# Reading the interface of a minibinder against a pyrophosphokinase

The surface this binder covers takes in one face of a helix and the neighboring strands and loops, where nonpolar side chains mingle with charged ones. It belongs to 2-amino-4-hydroxy-6-hydroxymethyldihydropteridine pyrophosphokinase, a folate-pathway enzyme, here from Bacteroidota. The binder is a helical protein of 81 residues. All structures and binding effects here are model predictions, and experiments might show otherwise.

Target sequence: MLNIYLGIGGNLGNRLENIRKVITLISERIAVPEKVSPIYLSEPWGFDHAKYFTNAVIKLNTDLLEDDVLKIILEIEKELKRIRTKSGYQGRTMDIDILYFGDKEIKRDNLEIPHPRIKDRLFVLLPLKDIEPSFIDPISKVNIIQMLESCNDKGKIKRLRYGA

Starting binder: QSEAEKMLEEIKEMAPEMLKELKEILDEEEYKEVEKEFKELEEEFEKLMKKYAKGEVPISRLRLLFYQAKLKFLEIKEKSQ

Predicted structure:
Amino acid sequence: MLNIYLGIGGNLGNRLENIRKVITLISERIAVPEKVSPIYLSEPWGFDHAKYFTNAVIKLNTDLLEDDVLKIILEIEKELKRIRTKSGYQGRTMDIDILYFGDKEIKRDNLEIPHPRIKDRLFVLLPLKDIEPSFIDPISKVNIIQMLESCNDKGKIKRLRYGA
Amino acid sequence: QSEAEKMLEEIKEMAPEMLKELKEILDEEEYKEVEKEFKELEEEFEKLMKKYAKGEVPISRLRLLFYQAKLKFLEIKEKSQ
């Protein structure tokens, strides 16, 4: 079994409800997450508050191969998109990205692992640090603190809190 | 302290603080509905903990309910704004 990390995000519809649905479907088809990060809001360029992106990172342990996981997450994305179409919504409901798949390095036309944009995205690095404060990138050997220090993402980001 | 006990502690800390905040925002009927929902989630978790302690369900079932409960609390708070 390998530890894998998935990024989950979206900006349309009931975003927190959609994250809950994604976690249910992932749990049924891949594995129950070992860790689910806090939810982060990120400000897209020119968007109002109603259209902020919600982002989380989840940690799983699975015997599935990367191609099996890719197939399952694409099916989940399609299912959520179809539910939105019934309600009249268009566009992107939820995106699910494979961030890391154990120590594997894969560069193919349809799949790149580790995800090529991790180091440039606070909405990935911050939730990843929350669930894995000792994380070391398996390719660069750089730890999560160093990745955050080198990140040039200047976007506004806010961690959602439970209670006060 | 076991993982299951830590999860229950977190749920028990979260619910009263959330309900206190929502009481200032929601009308009486809305608040009672939310209070009932939180209570039902906590009771469901306690029942599942008993099954887990007896070896009837795996720890992964507790984890799923735990994260679903936390996300549901956050969803309720966001919709109440």
């Amino acid at each position: 079994m390998l530890n894998i990390y998935l990024g989950i995000g979206g900006n349309l519809g009931n975003r927190l409800e959609n994250i809950r649905k994604v976690i249910t479907l992932i749990s049924e088809r891949i594995a129950v997450p070992e860790k689910v990060s806090p939810i982060y809001l990120s400000e897209p360029w020119g968007f109002d508050h109603a259209k902020y992106f919600t982002n989380a990172v989840i940690k799983l342990n699975t015997d599935l191969l990367e191609d099996d996981v890719l197939k399952i997450i694409l099916e989940i994305e399609k299912e959520l998109k179809r539910i939105r179409t019934k309600s009249g919504y268009q566009g992107r409901t939820m995106d699910i990205d494979i961030l890391y798949f154990g120590d594997k390095e894969i560069k193919r036309d349809n799949l790149e692992i580790p995800h090529p944009r991790i180091k440039d995205r606070l909405f990935v690095l911050l939730p990843l640090k929350d669930i894995e404060p000792s994380f070391i990138d398996p390719i660069s050997k750089v730890n999560i603190i160093q990745m955050l220090e080198s990140c040039n993402d200047k976007g506004k980001i806010k961690r959602l809190r439970y209670g006060a | 302290q076991s993982e299951a006990e830590k999860m229950l502690e977190e749920i028990k800390e979260m619910a009263p603080e959330m309900l206190k905040e929502l009481k200032e925002i929601l009308d009486e009927e809305e608040y009672k509905e939310v209070e009932k929902e939180f209570k039902e989630l906590e009771e469901e978790f306690e029942k599942l903990m008993k099954k887990y302690a007896k070896g009837e369900v795996p720890i992964s079932r507790l984890r799923l309910l735990f994260y679903q409960a936390k996300l549901k609390f956050l969803e309720i708070k966001e919709k109440s704004q």

Each step mutates the reference, the best design so far, and is compared with it.

## Step 1

Is L71I bad news for binding? No, it is very good news, with a large predicted gain. In the binder's third helix, Leu71 touches the target's Ile19, Arg20 and Ile39. Isoleucine trades Ile19 for Leu16, and the binder's Gln68 now also lies against the target's Arg20. The two side chains are equal in size, so branching nearer the backbone probably suits this nonpolar patch better. L71I enters the reference.

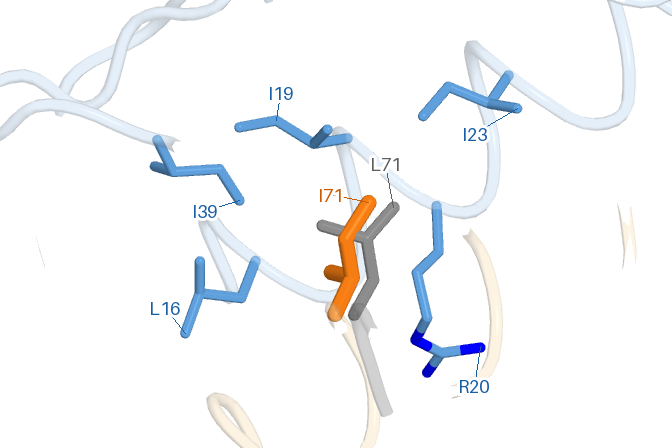
L71I beside the target's Leu16, Ile19, Arg20, Ile23 and Ile39, with the old side chain gray, the new one orange and target residues blue. The close-ups each come from a single predicted structure, whose polar contacts are dashed; some don't hold up in repeat predictions, and the text doesn't count them.

## Step 2

How do Y67H and Q68L, both in the third helix, change affinity? The prediction is that they raise it. His67 keeps tyrosine's contacts with the target's Lys35 and Val36, and also touches Pro33 and hydrogen-bonds to its backbone. Leu68 gives up glutamine's hydrogen bonds to the target's Arg20 backbone and Thr24, resting instead on Arg20 and Ile23. The binder's Leu64 gains the target's Val32, while Ile71 loses Ile39. Either mutation could explain the gain, and both are kept.

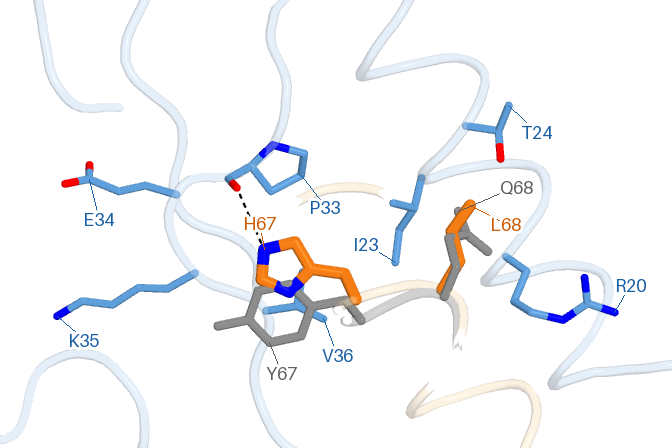
Y67H and Q68L with the target's Arg20, Ile23, Thr24 and Pro33 through Val36.

## Step 3

Are E21D, R63L, A69N and E78M tolerated without loss of affinity? Yes, and predicted affinity even improves. In the third helix, position 63 moves from the target's Glu34 to Val32, a natural partner for leucine, and position 78 from Leu16 to Leu160. The binder's Ile71 regains the target's Ile39. Neither Asp21, in the first helix, nor Asn69 has a lasting target contact. The added nonpolar packing may be responsible, though no mutation is isolated. All four carry forward.

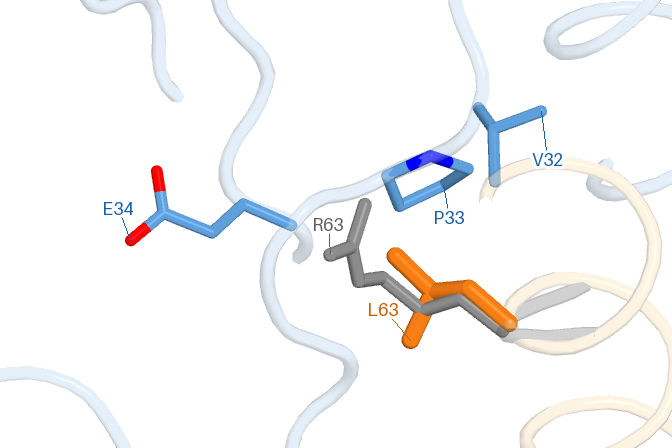
R63L with the target's Val32, Pro33 and Glu34.

## Step 4

Would swapping the reference for the M14N and L74Q variant improve our hit? No, it is predicted to be a major setback. Position 14, in the first helix, still touches the target's Tyr162. Position 74, in the third, keeps Leu160, loses Tyr162 and hydrogen-bonds to the target's Ile39 backbone, while the binder's Ile71 loses Ile39. Both mutations put polar amides in place of oily side chains, a cost the new bond may not repay.

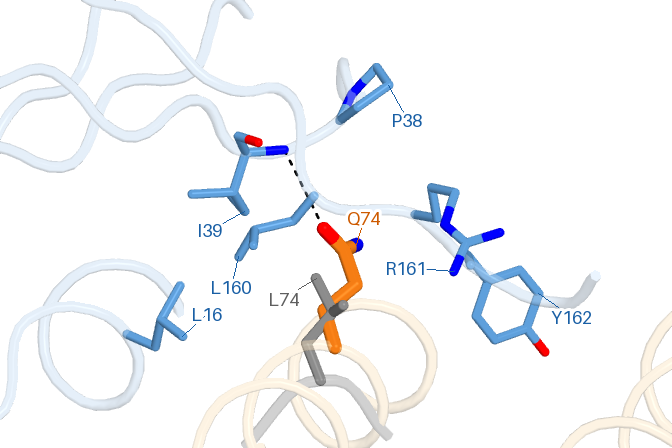
L74Q with target residues including Ile39, Leu160 and Tyr162.

## Step 5

Is M14N alone bad news for binding? Yes, predicted binding falls sharply. Methionine lies against the target's Tyr162, whereas the shorter asparagine makes no steady contact here. Far along the interface, the binder's Leu63 and Leu64 both lose the target's Val32, suggesting a shift of the whole binder. This mutation is enough for a large loss, so the previous step cannot convict L74Q.

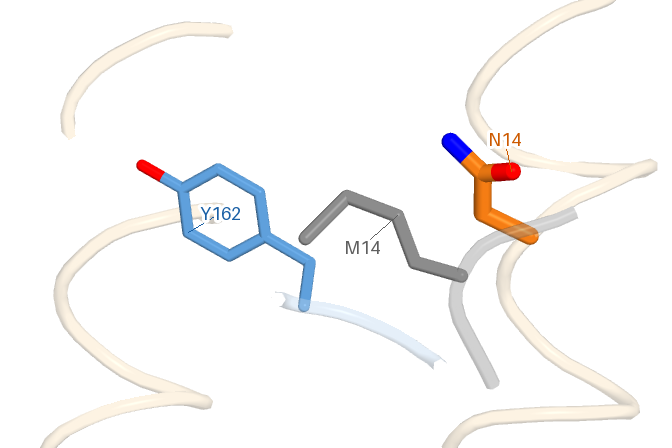
M14N with the target's Tyr162.

## Step 6

How does D21E change affinity? It probably leaves it unchanged, as the prediction barely moves. Neither acidic side chain at this first-helix position holds a contact with the target. This reversal suggests that E21D added little in step 3. The reference keeps Asp21.

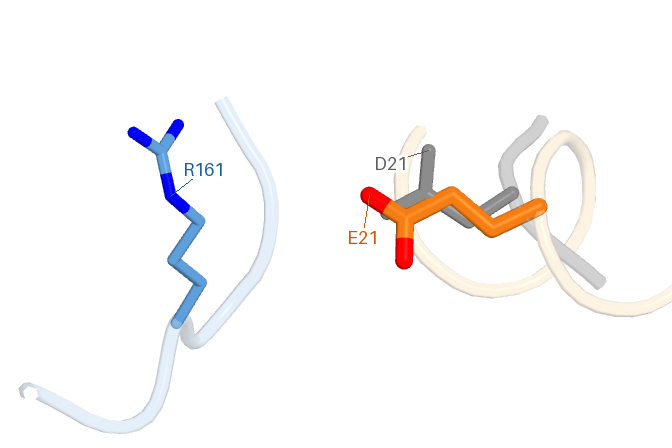
D21E with the target's Arg161.

## Step 7

Is L68F tolerated without loss of affinity? No, much of the predicted affinity is lost. Phenylalanine keeps leucine's contacts with the target's Arg20 and Ile23 and adds Thr24, but the binder's Leu64 loses Val32. The rigid ring may be too bulky to let the two helices sit closely.

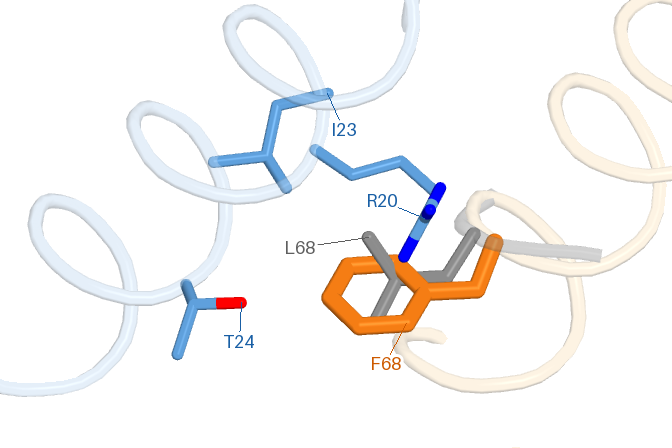
L68F with the target's Arg20, Ile23 and Thr24.

## Step 8

Would swapping the reference for the L74I variant improve our hit? No, it is predicted to be a lateral move. Isoleucine still touches the target's Leu160 but leaves Tyr162, and the binder's Ile71 loses Leu16. Those contacts appear dispensable here, perhaps because position 74 stays nonpolar and similar in size. Leu74 remains.

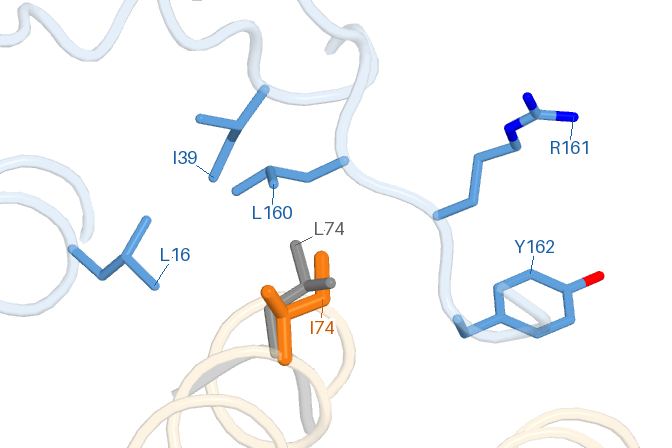
L74I with target residues including Leu16, Leu160 and Tyr162.

## Step 9

Do L63A, L64W, E75K and K77R, all in the third helix, spell trouble for binding? Yes, the predicted loss is severe, and the binder cannot be placed reliably. In the reference, Leu63 and Leu64 cover the target's Val32, Glu75 forms a salt bridge with its Arg20, and Lys77 only grazes its Arg161. Reshaping the leucine pair or bringing a positive charge toward Arg20 could each do harm.

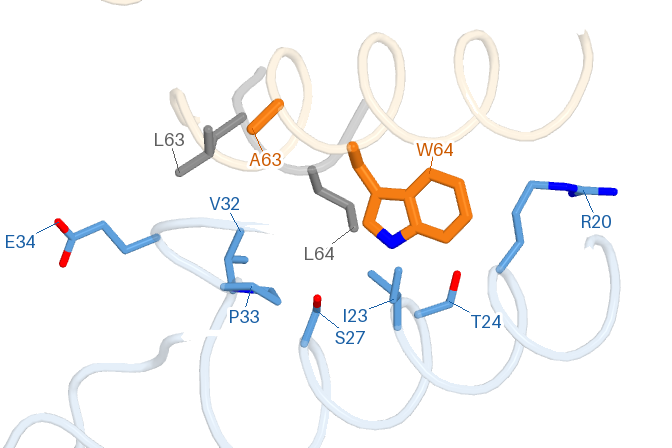
L64W and L63A, laid onto the earlier design's pose, with target residues including Ser27 and Val32.

## Step 10

What do E10Q, L63R, H67F and K72Y do to affinity? They are predicted to lower it greatly, leaving the binding position uncertain. Phenylalanine cannot make the side-chain hydrogen bond from His67 to the target's Pro33 backbone, and arginine replaces a leucine that touches Val32. In the reference, Lys72 lies by the target's Arg20 and Glu10 has no stable contact. The blame cannot be apportioned.

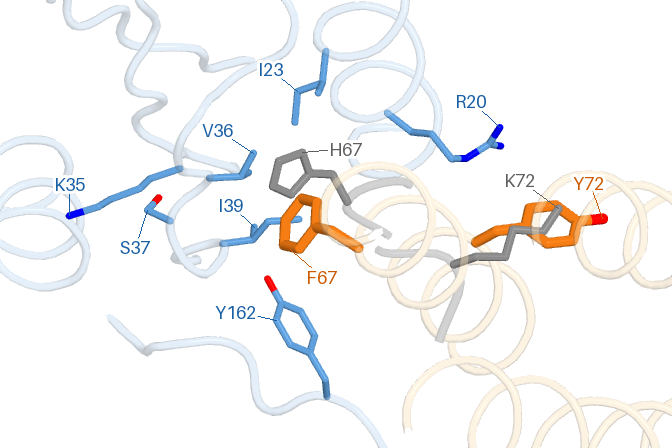
H67F and K72Y with target residues including Arg20, Lys35 and Val36.

## Step 11

Are M14N and K72Y tolerated together? No, predicted affinity drops steeply. Tyr72 touches the target's Arg20 without lysine's like-charge repulsion, yet this does not rescue M14N. The binder's Asn14 reaches the target's Tyr162 this time, but Leu63 and Leu64 again lose Val32, and Ile71 loses Ile39. The effect of K72Y alone remains unknown.

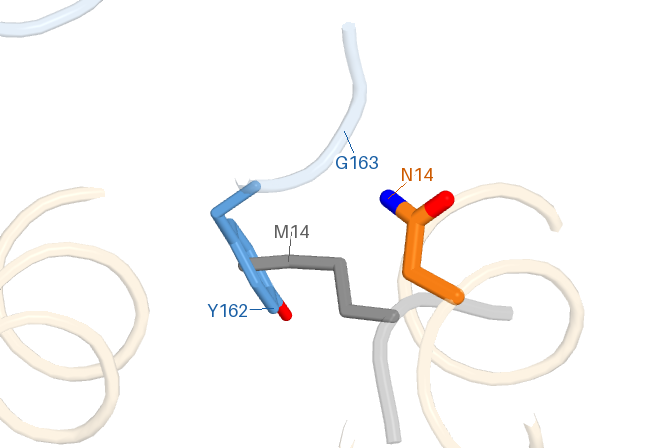
M14N with the target's Tyr162 and Gly163.

## Step 12

Would the L64W variant make a better hit than the reference? No, it is a large predicted setback. Tryptophan retains leucine's contacts with the target's Ser27 and Val32 and adds Thr24. The target's Ile39 now touches the binder's Leu74 instead of Ile71. As at position 68, a big ring may disturb the seating of the third helix despite touching more of the target.

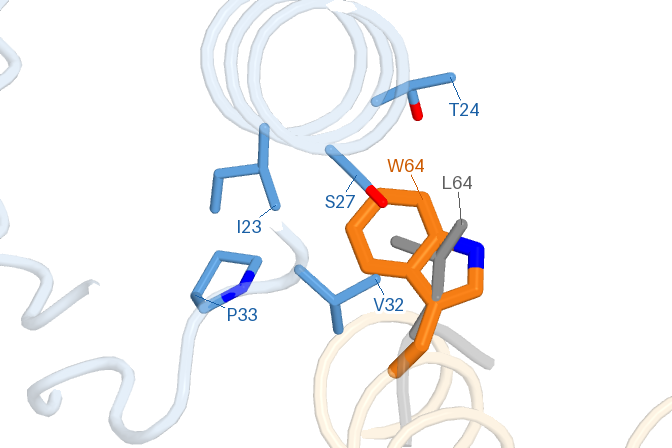
L64W with target residues including Thr24, Ser27 and Val32.

## Step 13

Are M14T, D21M, L63R and K70V bad news for binding? Yes, predicted binding is far weaker. Thr14 and the third helix's Val70 still touch the target's Tyr162, and Met21 stays clear of the target. Arg63 leaves the target's Val32 and only brushes Glu34. The binder's Met18 loses Tyr162, Leu64 loses Ser27, and His67 loses its hydrogen bond. The interface seems to loosen at several places, with no single mutation identifiable as the cause.

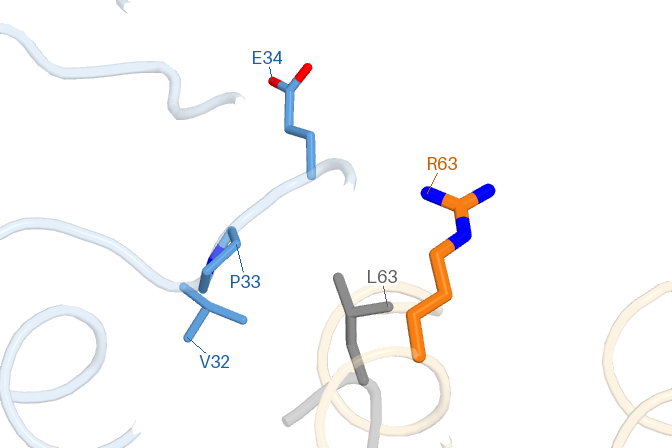
L63R with the target's Val32, Pro33 and Glu34.

## Step 14

How do H67D and I71T change affinity? They lower it greatly in the prediction, and no dependable binding arrangement emerges. Aspartate replaces the ring lying along the target's Pro33, Lys35 and Val36, and its charged form cannot donate a hydrogen bond. Threonine is branched like isoleucine but smaller and polar, probably a poor match for the target's Leu16 and Ile39. Either mutation might be responsible.

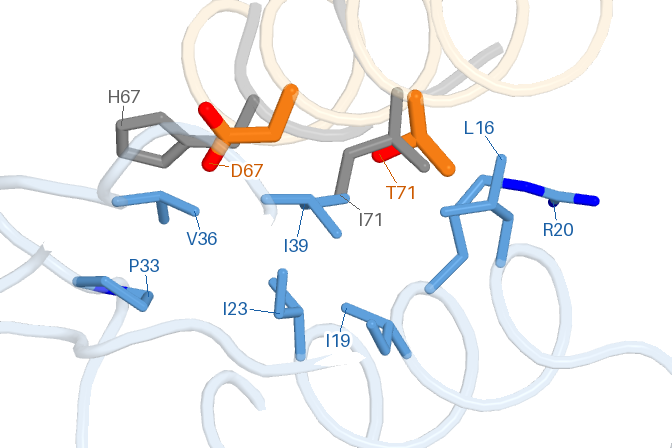
I71T and H67D, laid onto the earlier design's pose, with target residues including Leu16, Pro33, Val36 and Ile39.

## Step 15

Are L64K and K70L tolerated without loss of affinity? No, the predicted loss is large, and the model finds no convincing placement. L64K puts a charge where leucine meets the target's Ser27 and Val32, which may be costly to bury. K70L replaces a lysine lying against the target's Tyr162. Their effects cannot be separated.

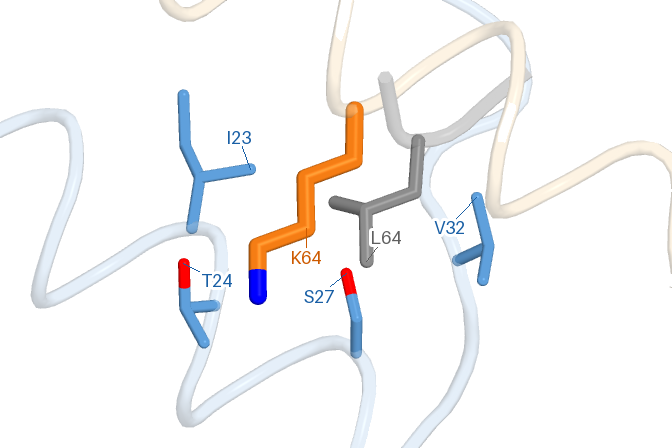
L64K, laid onto the earlier design's pose, with the target's Ile23, Thr24, Ser27 and Val32.

## What this target wants

The best design comes from step 3 and carries E21D, R63L, Y67H, Q68L, A69N, L71I and E78M. It is predicted to bind far better than the start, with a confidently modelled interface.

Final binder: QSEAEKMLEEIKEMAPEMLKDLKEILDEEEYKEVEKEFKELEEEFEKLMKKYAKGEVPISRLLLLFHLNKIKFLEIKMKSQ

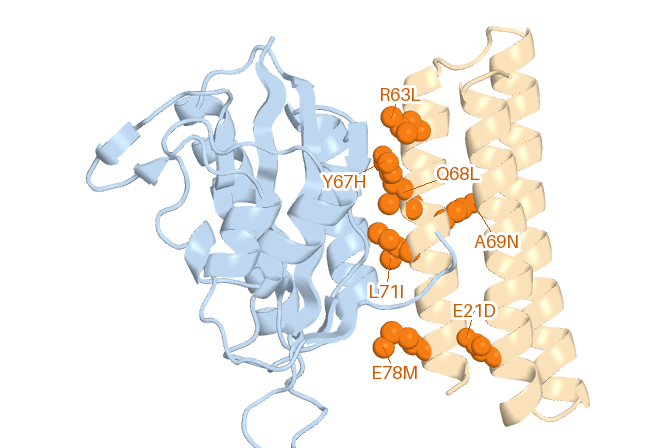
The final complex, with the target pale blue, the binder pale orange and side chains that differ from the start as orange spheres.

The predictions favor a third helix lined with medium-sized nonpolar side chains. The clearest preference is for isoleucine at 71, against the target's Leu16, Arg20 and Ile39. Leucines at 63 and 64 cover the target's Val32, and leucine at 68 meets its Arg20 and Ile23. Position 74 accepts leucine or isoleucine beside the target's Leu160, which Met78 also touches. In the first helix, methionine is favored at 14, next to the target's Tyr162, while 21 takes either acid.

His67, bonded to the target's Pro33 backbone, and Glu75, paired with its Arg20, supply polar contacts. Neither is tested alone, nor are Leu63 and Met78.

The predictions most clearly disfavor asparagine at 14, tryptophan at 64 and phenylalanine at 68. Charges at 63, 64 or 67, lysine at 75 and threonine at 71 also warrant caution, though as mutations they appear only in combinations.